Designing a minibinder for Flowering locus T

Target, Flowering locus T: MAGGRDRDPLVVGRVVGDVLDPFVRTTNIRVSYGARTVSNGCELKPSMVTHQPRVEVGGADMRTFYTLVMVDPDAPSPSDPNLREYLHWLVTDIPGTTGAAFGQEVMCYENPRPTMGIHRFVFVLFQQMGRQTVYAPGWRQNFNTRDFAELYNLGPPVAAVYFNCQREAGSGGRRMYPN

Starting binder: NDDAIISEESFRQLVRAIKAMVDEAGLDPRGETMGLLREMAAAILAAGRIRDIKAVVAEYRRRVEASARRHLSGAQQAIIRRYFDKLERILDEA

Here is the predicted structure of the unmutated complex.
Amino acid sequence: MAGGRDRDPLVVGRVVGDVLDPFVRTTNIRVSYGARTVSNGCELKPSMVTHQPRVEVGGADMRTFYTLVMVDPDAPSPSDPNLREYLHWLVTDIPGTTGAAFGQEVMCYENPRPTMGIHRFVFVLFQQMGRQTVYAPGWRQNFNTRDFAELYNLGPPVAAVYFNCQREAGSGGRRMYPN
Amino acid sequence: NDDAIISEESFRQLVRAIKAMVDEAGLDPRGETMGLLREMAAAILAAGRIRDIKAVVAEYRRRVEASARRHLSGAQQAIIRRYFDKLERILDEA
Repeated sequence: MAGGRDRDPLVVGRVVGDVLDPFVRTTNIRVSYGARTVSNGCELKPSMVTHQPRVEVGGADMRTFYTLVMVDPDAPSPSDPNLREYLHWLVTDIPGTTGAAFGQEVMCYENPRPTMGIHRFVFVLFQQMGRQTVYAPGWRQNFNTRDFAELYNLGPPVAAVYFNCQREAGSGGRRMYPN
Repeated sequence: NDDAIISEESFRQLVRAIKAMVDEAGLDPRGETMGLLREMAAAILAAGRIRDIKAVVAEYRRRVEASARRHLSGAQQAIIRRYFDKLERILDEA
């Protein structure tokens, strides 16, 4: 991968490194907030991501199941991310060719509310070996995507996409951790 | 033949139609109506035979339309009705 790898937005954005090991994209994922489709490294305002996005999952066969993980590796701030990773959403048993709405929501969507710095919000898709029971983590903070994937035998990621988000100008609201 | 296993082509058409129904109706992912459609999709996966899939779609049509009358707008109800008609057509032609 000499020379070509440094242009991969997941490598440039350090999502590979901070959240994931290097992987080969084998499945399509599309994440949309209203009319806006997430592209790697794009910036979305907190007001645009208040409600859960539409997530479409590729694949060729509805009988293959996927797990979607959404994390913030930069919580509470990118300069001192001592809650890394903060789990924002966990959906399992998503049938291929469908989307997150068809899956089992294990941890409900918690909207991004960054208070300091620019945070990455990373969606990771894994292919499951079959249907499985996943237990909700006791807390959202200090989630480890790699350890989670190992625990449930999910193998490497099959897709990932992220956006950047920071506090909106003029919003001085408090953020509560954890909920 | 209703005793036959649904073809992959017909199965993909069903899935595409269910997904389009959800998208066009703008269903709340946490709402009752979407929950019923999720259950229907799982039952279709388990069924396999066209006869059994027809039975699943008929049963869930009643439940989804009842839920839609309680929770959704007339426009959303019309979208749901059109897509259930399409699902039944796909199965009749399978």

Nothing here is measured: all structures and all effects on binding are a model's predictions.

Trial 1. Q: The starting binder is the first reference. Its R38, in helix 2, hydrogen-bonds to the backbone of target A101 and G103 and rests against F102. Give me a call on R38F: keep, cut, or indifferent? A: Cut; predicted binding worsens sharply. The model cannot place the variant with confidence. A phenyl ring can pack, but it has no hydrogen-bond donors, which this stretch of target backbone probably needs.

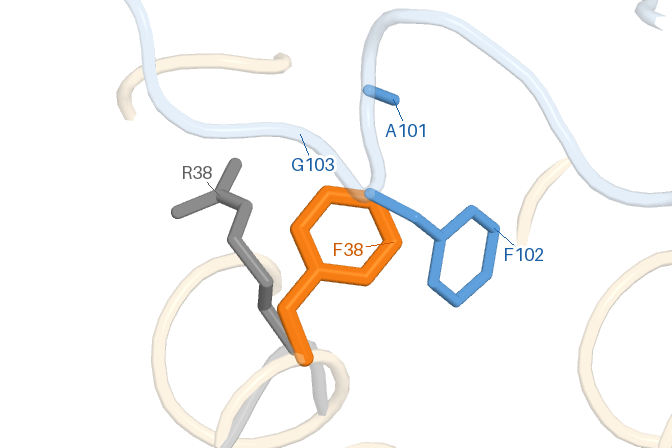
R38F, laid onto the reference pose by target A101, F102 and G103, with the old side chain gray, the new one orange and target residues blue. In every panel, a dashed line is a polar contact in that particular model; the discussion ignores those that don't recur across predictions.

Trial 2. Q: Binder A42, in helix 2, only grazes target R131. True or false: A42Y strengthens binding to the target. A: True, predicted binding improves greatly, and this variant becomes the reference. The tyrosine lies against target D93, Q104 and R131, and hydrogen-bonds to the backbone of D93, F102 and Q104 and to the Q104 side chain. It seems to fill space that alanine leaves empty, reaching polar partners as it does.

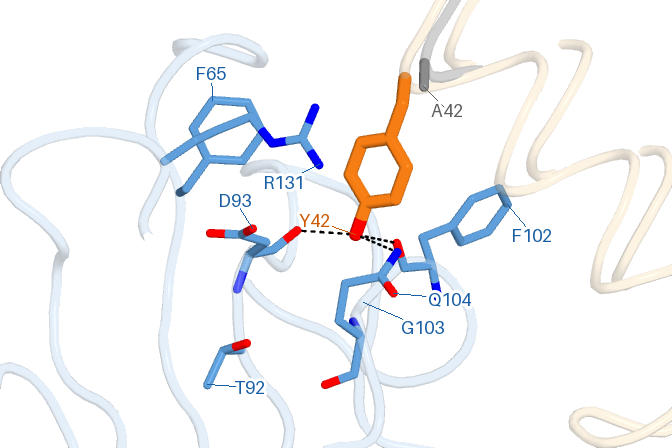
A42Y among target residues including D93, F102, Q104 and R131.

Trial 3. Q: Binder F11, in helix 1, leans on target M62 and R63. Is binding preserved in the F11R variant? A: No, it is predicted to fall steeply. No reliable bound arrangement emerges. The likely trouble is a positive charge placed beside nonpolar target M62 and the already positive R63.

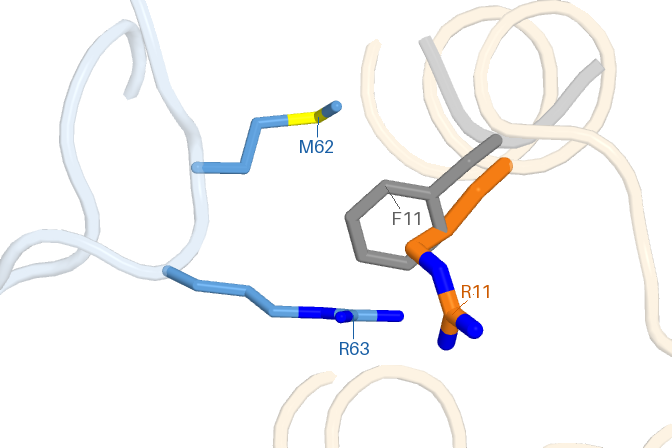
F11R beside target M62 and R63.

Trial 4. Q: Binder A41, in helix 2, sits against target F102. What is your call on A41W: keep, cut, or indifferent? A: Cut; modelled binding is much worse. The tryptophan meets target P95 instead. Binder P29 loses target Q52, binder R30 loses its salt bridge to target E105, and binder Y42 loses its hydrogen bond to target D93. Such scattered losses suggest that the bulky ring pushes the binder out of position.

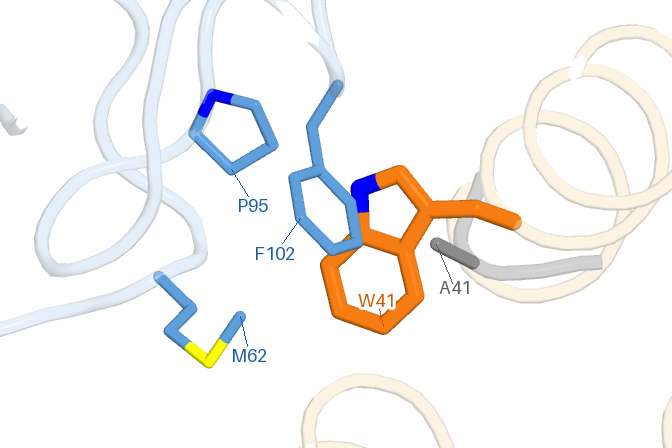
A41W with target M62, P95 and F102.

Trial 5. Q: Return to binder R38, which touches target F102 and bonds to the backbone on either side of it. True or false: R38D strengthens binding. A: False; computed binding gets far weaker, with no convincing complex. Aspartate is short and cannot donate hydrogen bonds to backbone carbonyls. Together with R38F, this points to a need for arginine's reach and donor groups.

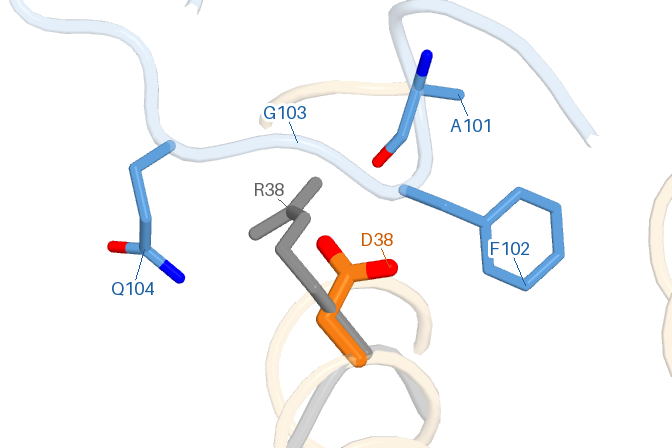
R38D, laid onto the reference pose, with target A101, F102, G103 and Q104.

Trial 6. Q: Binder A47, in the loop after helix 2, makes no lasting target contact. Is binding preserved in the A47S variant? A: Preserved and improved, the model predicts, so the reference now carries A42Y and A47S. The backbones of binder S47 and L45 gain hydrogen bonds to target R63, and binder Y42 now reaches target P95. Since the new bonds come from the backbone, serine may act by favoring a suitable loop shape.

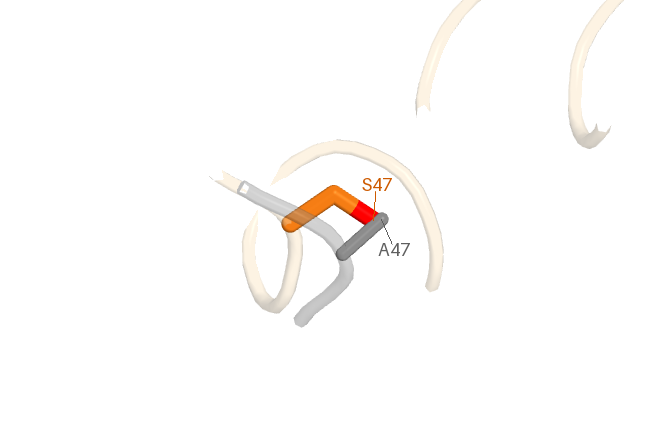
A47S, with no target residue close enough to draw.

Trial 7. Q: Consider binder F11 again, lying against target M62 and R63. Give me a call on F11L: keep, cut, or indifferent? A: Keep; predicted binding improves, and F11L joins the reference. Leucine touches only target M62. Binder K19 trades its salt bridge with target E56 for a hydrogen bond to the target T97 backbone, while binder L45 loses target F65. Leucine stays nonpolar, unlike arginine, and being smaller than phenylalanine may let helix 1 settle better.

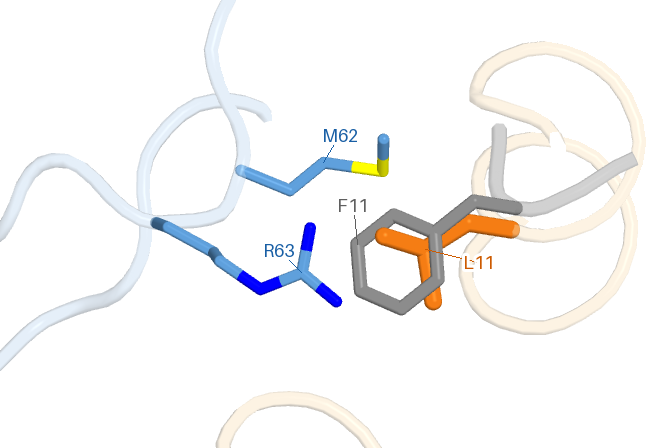
F11L beside target M62 and R63.

Trial 8. Q: Binder M34, in helix 2, lies against target A101 and F102. True or false: M34F strengthens binding. A: False; computed binding is essentially unchanged, and the reference keeps methionine. The ring touches the same residues. Binder P29 shifts from target Q52 to A101, and binder E8 loses its salt bridge with target R63. Either nonpolar side chain apparently covers this patch adequately.

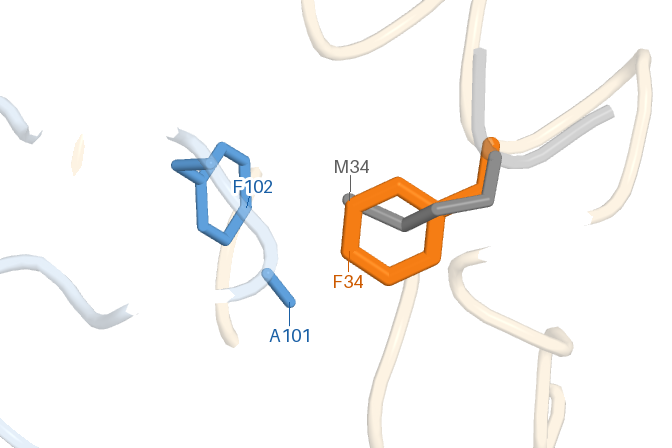
M34F beside target A101 and F102.

Trial 9. Q: Binder V56, in helix 3, has no persistent contact with the target. Is binding preserved in the V56I variant? A: Yes, essentially preserved in the prediction, and the reference stands. Isoleucine makes no lasting contact either, so the interface probably has little use for its extra carbon.

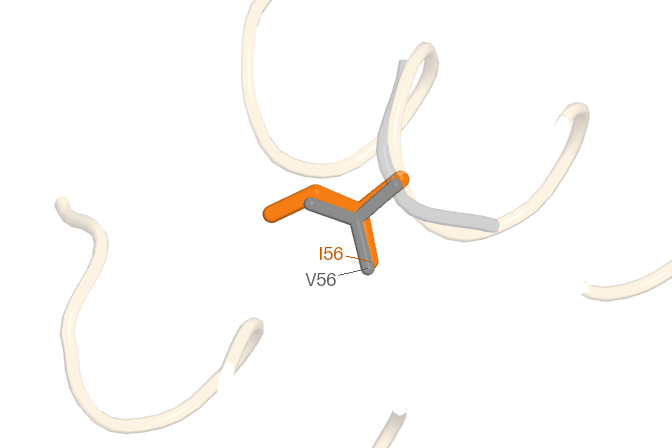
V56I, with no target residue near enough to show.

Trial 10. Q: Binder V15, in helix 1, presses on target M62. Keep, cut, or indifferent: how would you call V15R? A: Cut; binding is predicted to worsen greatly. The model finds no dependable placement. As with F11R, a long, charged side chain seems ill suited to the nonpolar contact around target M62.

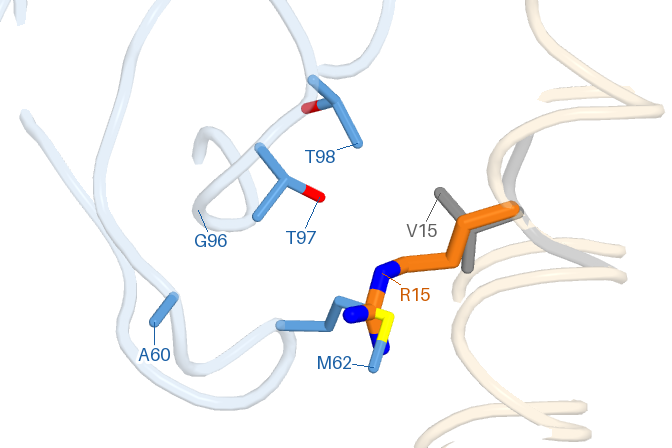
V15R, laid onto the reference pose, with target A60, M62, G96, T97 and T98.

Trial 11. Q: Binder D23, in helix 1, forms a salt bridge with target R54. True or false: D23L strengthens binding. A: False; predicted binding stays about level, so aspartate remains. Leucine gives up the salt bridge and only brushes target R54. That ion pair probably adds little, as is common when water competes for both charges.

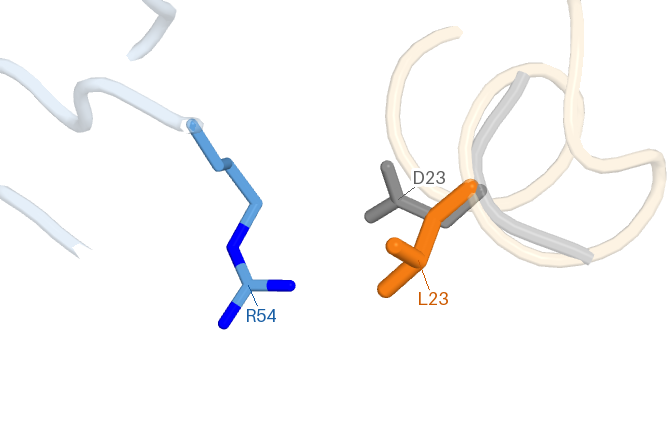
D23L beside target R54.

Trial 12. Q: Binder L45, in helix 2, nestles among target M62, R63 and P95, and its backbone hydrogen-bonds to R63. Is binding preserved in the L45Y variant? A: No, modelled binding is severely reduced. The binder's position becomes uncertain, leaving no contacts to read. A space that suits leucine may be too tight for a longer, rigid ring with a polar tip.

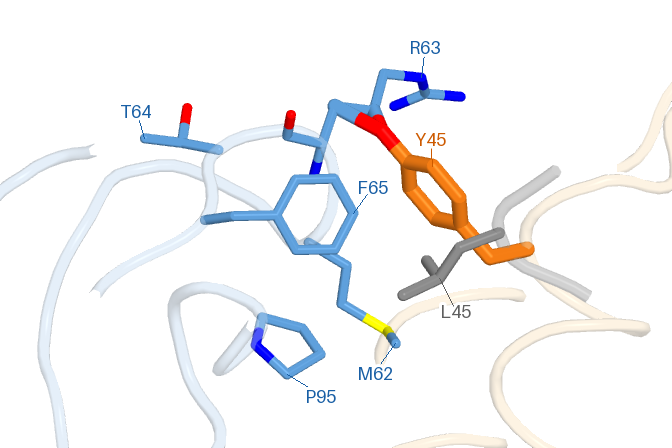
L45Y with target M62, R63, T64, F65 and P95.

Trial 13. Q: Binder Y42 now touches target F65, D93, P95, Q104 and R131, and hydrogen-bonds to Q104 and the backbone of D93 and F102. Give me a call on Y42F: keep, cut, or indifferent? A: Cut; predicted binding drops sharply. Phenylalanine retains most of the packing but loses target Q104 and the hydrogen bonds. The mutation removes only the hydroxyl, so that group likely supplies much of tyrosine's advantage.

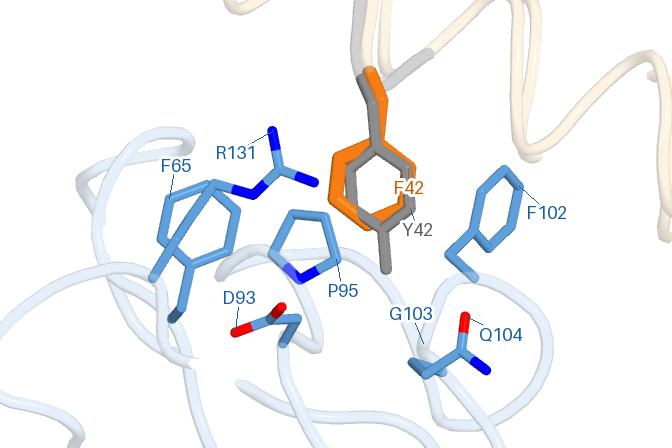
Y42F among target residues including F65, D93, P95, F102 and Q104.

Trial 14. Q: Binder I44, in helix 2, makes only glancing contact with target R63. True or false: I44M strengthens binding. A: False; expected binding is much the same, and isoleucine stays. Methionine likewise just skims target R63, suggesting that this position is too peripheral for the swap to matter.

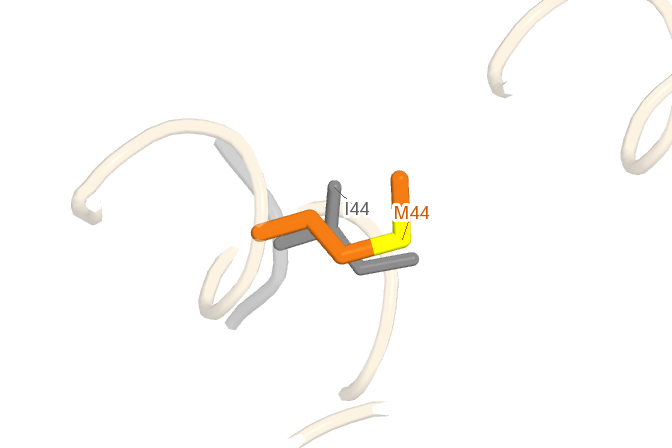
I44M, with no target residue within drawing range.

Trial 15. Q: Binder M34 still rests on target A101 and F102. Is binding preserved in the M34W variant? A: No, it is predicted to be far weaker, and the mutation is dropped. Tryptophan touches the same pair, but binder K19 loses its hydrogen bond to target T97 and its contact with T98, and binder P29 leaves target Q52. Since phenylalanine is tolerated, the larger ring may exceed the available room and displace neighboring parts of the binder.

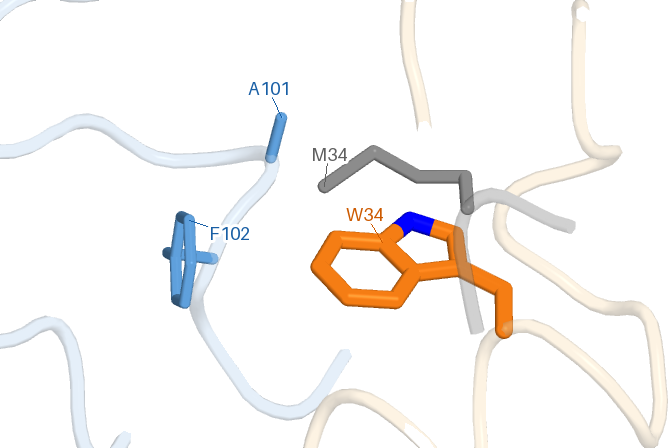
M34W beside target A101 and F102.

The best design overall carries F11L, A42Y and A47S. It is predicted to bind far better than the start, and its interface is modelled with confidence.

Final binder: NDDAIISEESLRQLVRAIKAMVDEAGLDPRGETMGLLREMAYAILASGRIRDIKAVVAEYRRRVEASARRHLSGAQQAIIRRYFDKLERILDEA

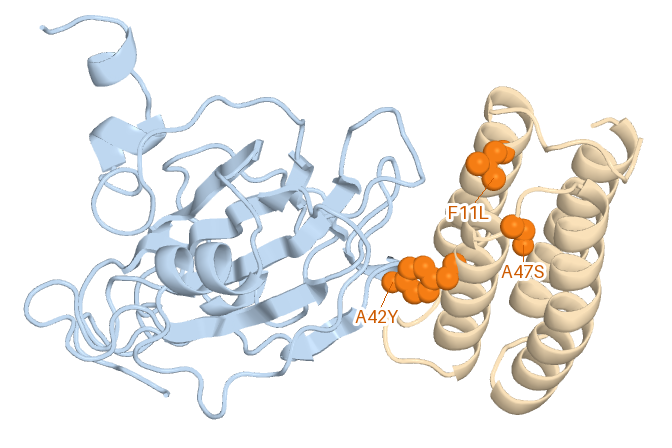
The final complex, with the target pale blue, the binder pale orange and the side chains of F11L, A42Y and A47S as orange spheres.

What does this target want? The predictions favor hydrogen-bond donors on binder helix 2 that reach the target backbone around A101 to Q104: arginine at 38, and tyrosine, with its hydroxyl, at 42. Around target M62 they favor moderately sized nonpolar side chains, namely binder L11, V15 and L45. Against target F102 they favor a small alanine at binder position 41, and methionine or phenylalanine at 34. Serine is preferred to alanine at binder position 47, where the loop backbone meets target R63.

The swaps tried at binder positions 23, 44 and 56 make little predicted difference. The predictions argue against placing arginine at 11 or 15, removing the donors at 38 or 42, and adding bulk with tryptophan at 34 or 41 or tyrosine at 45.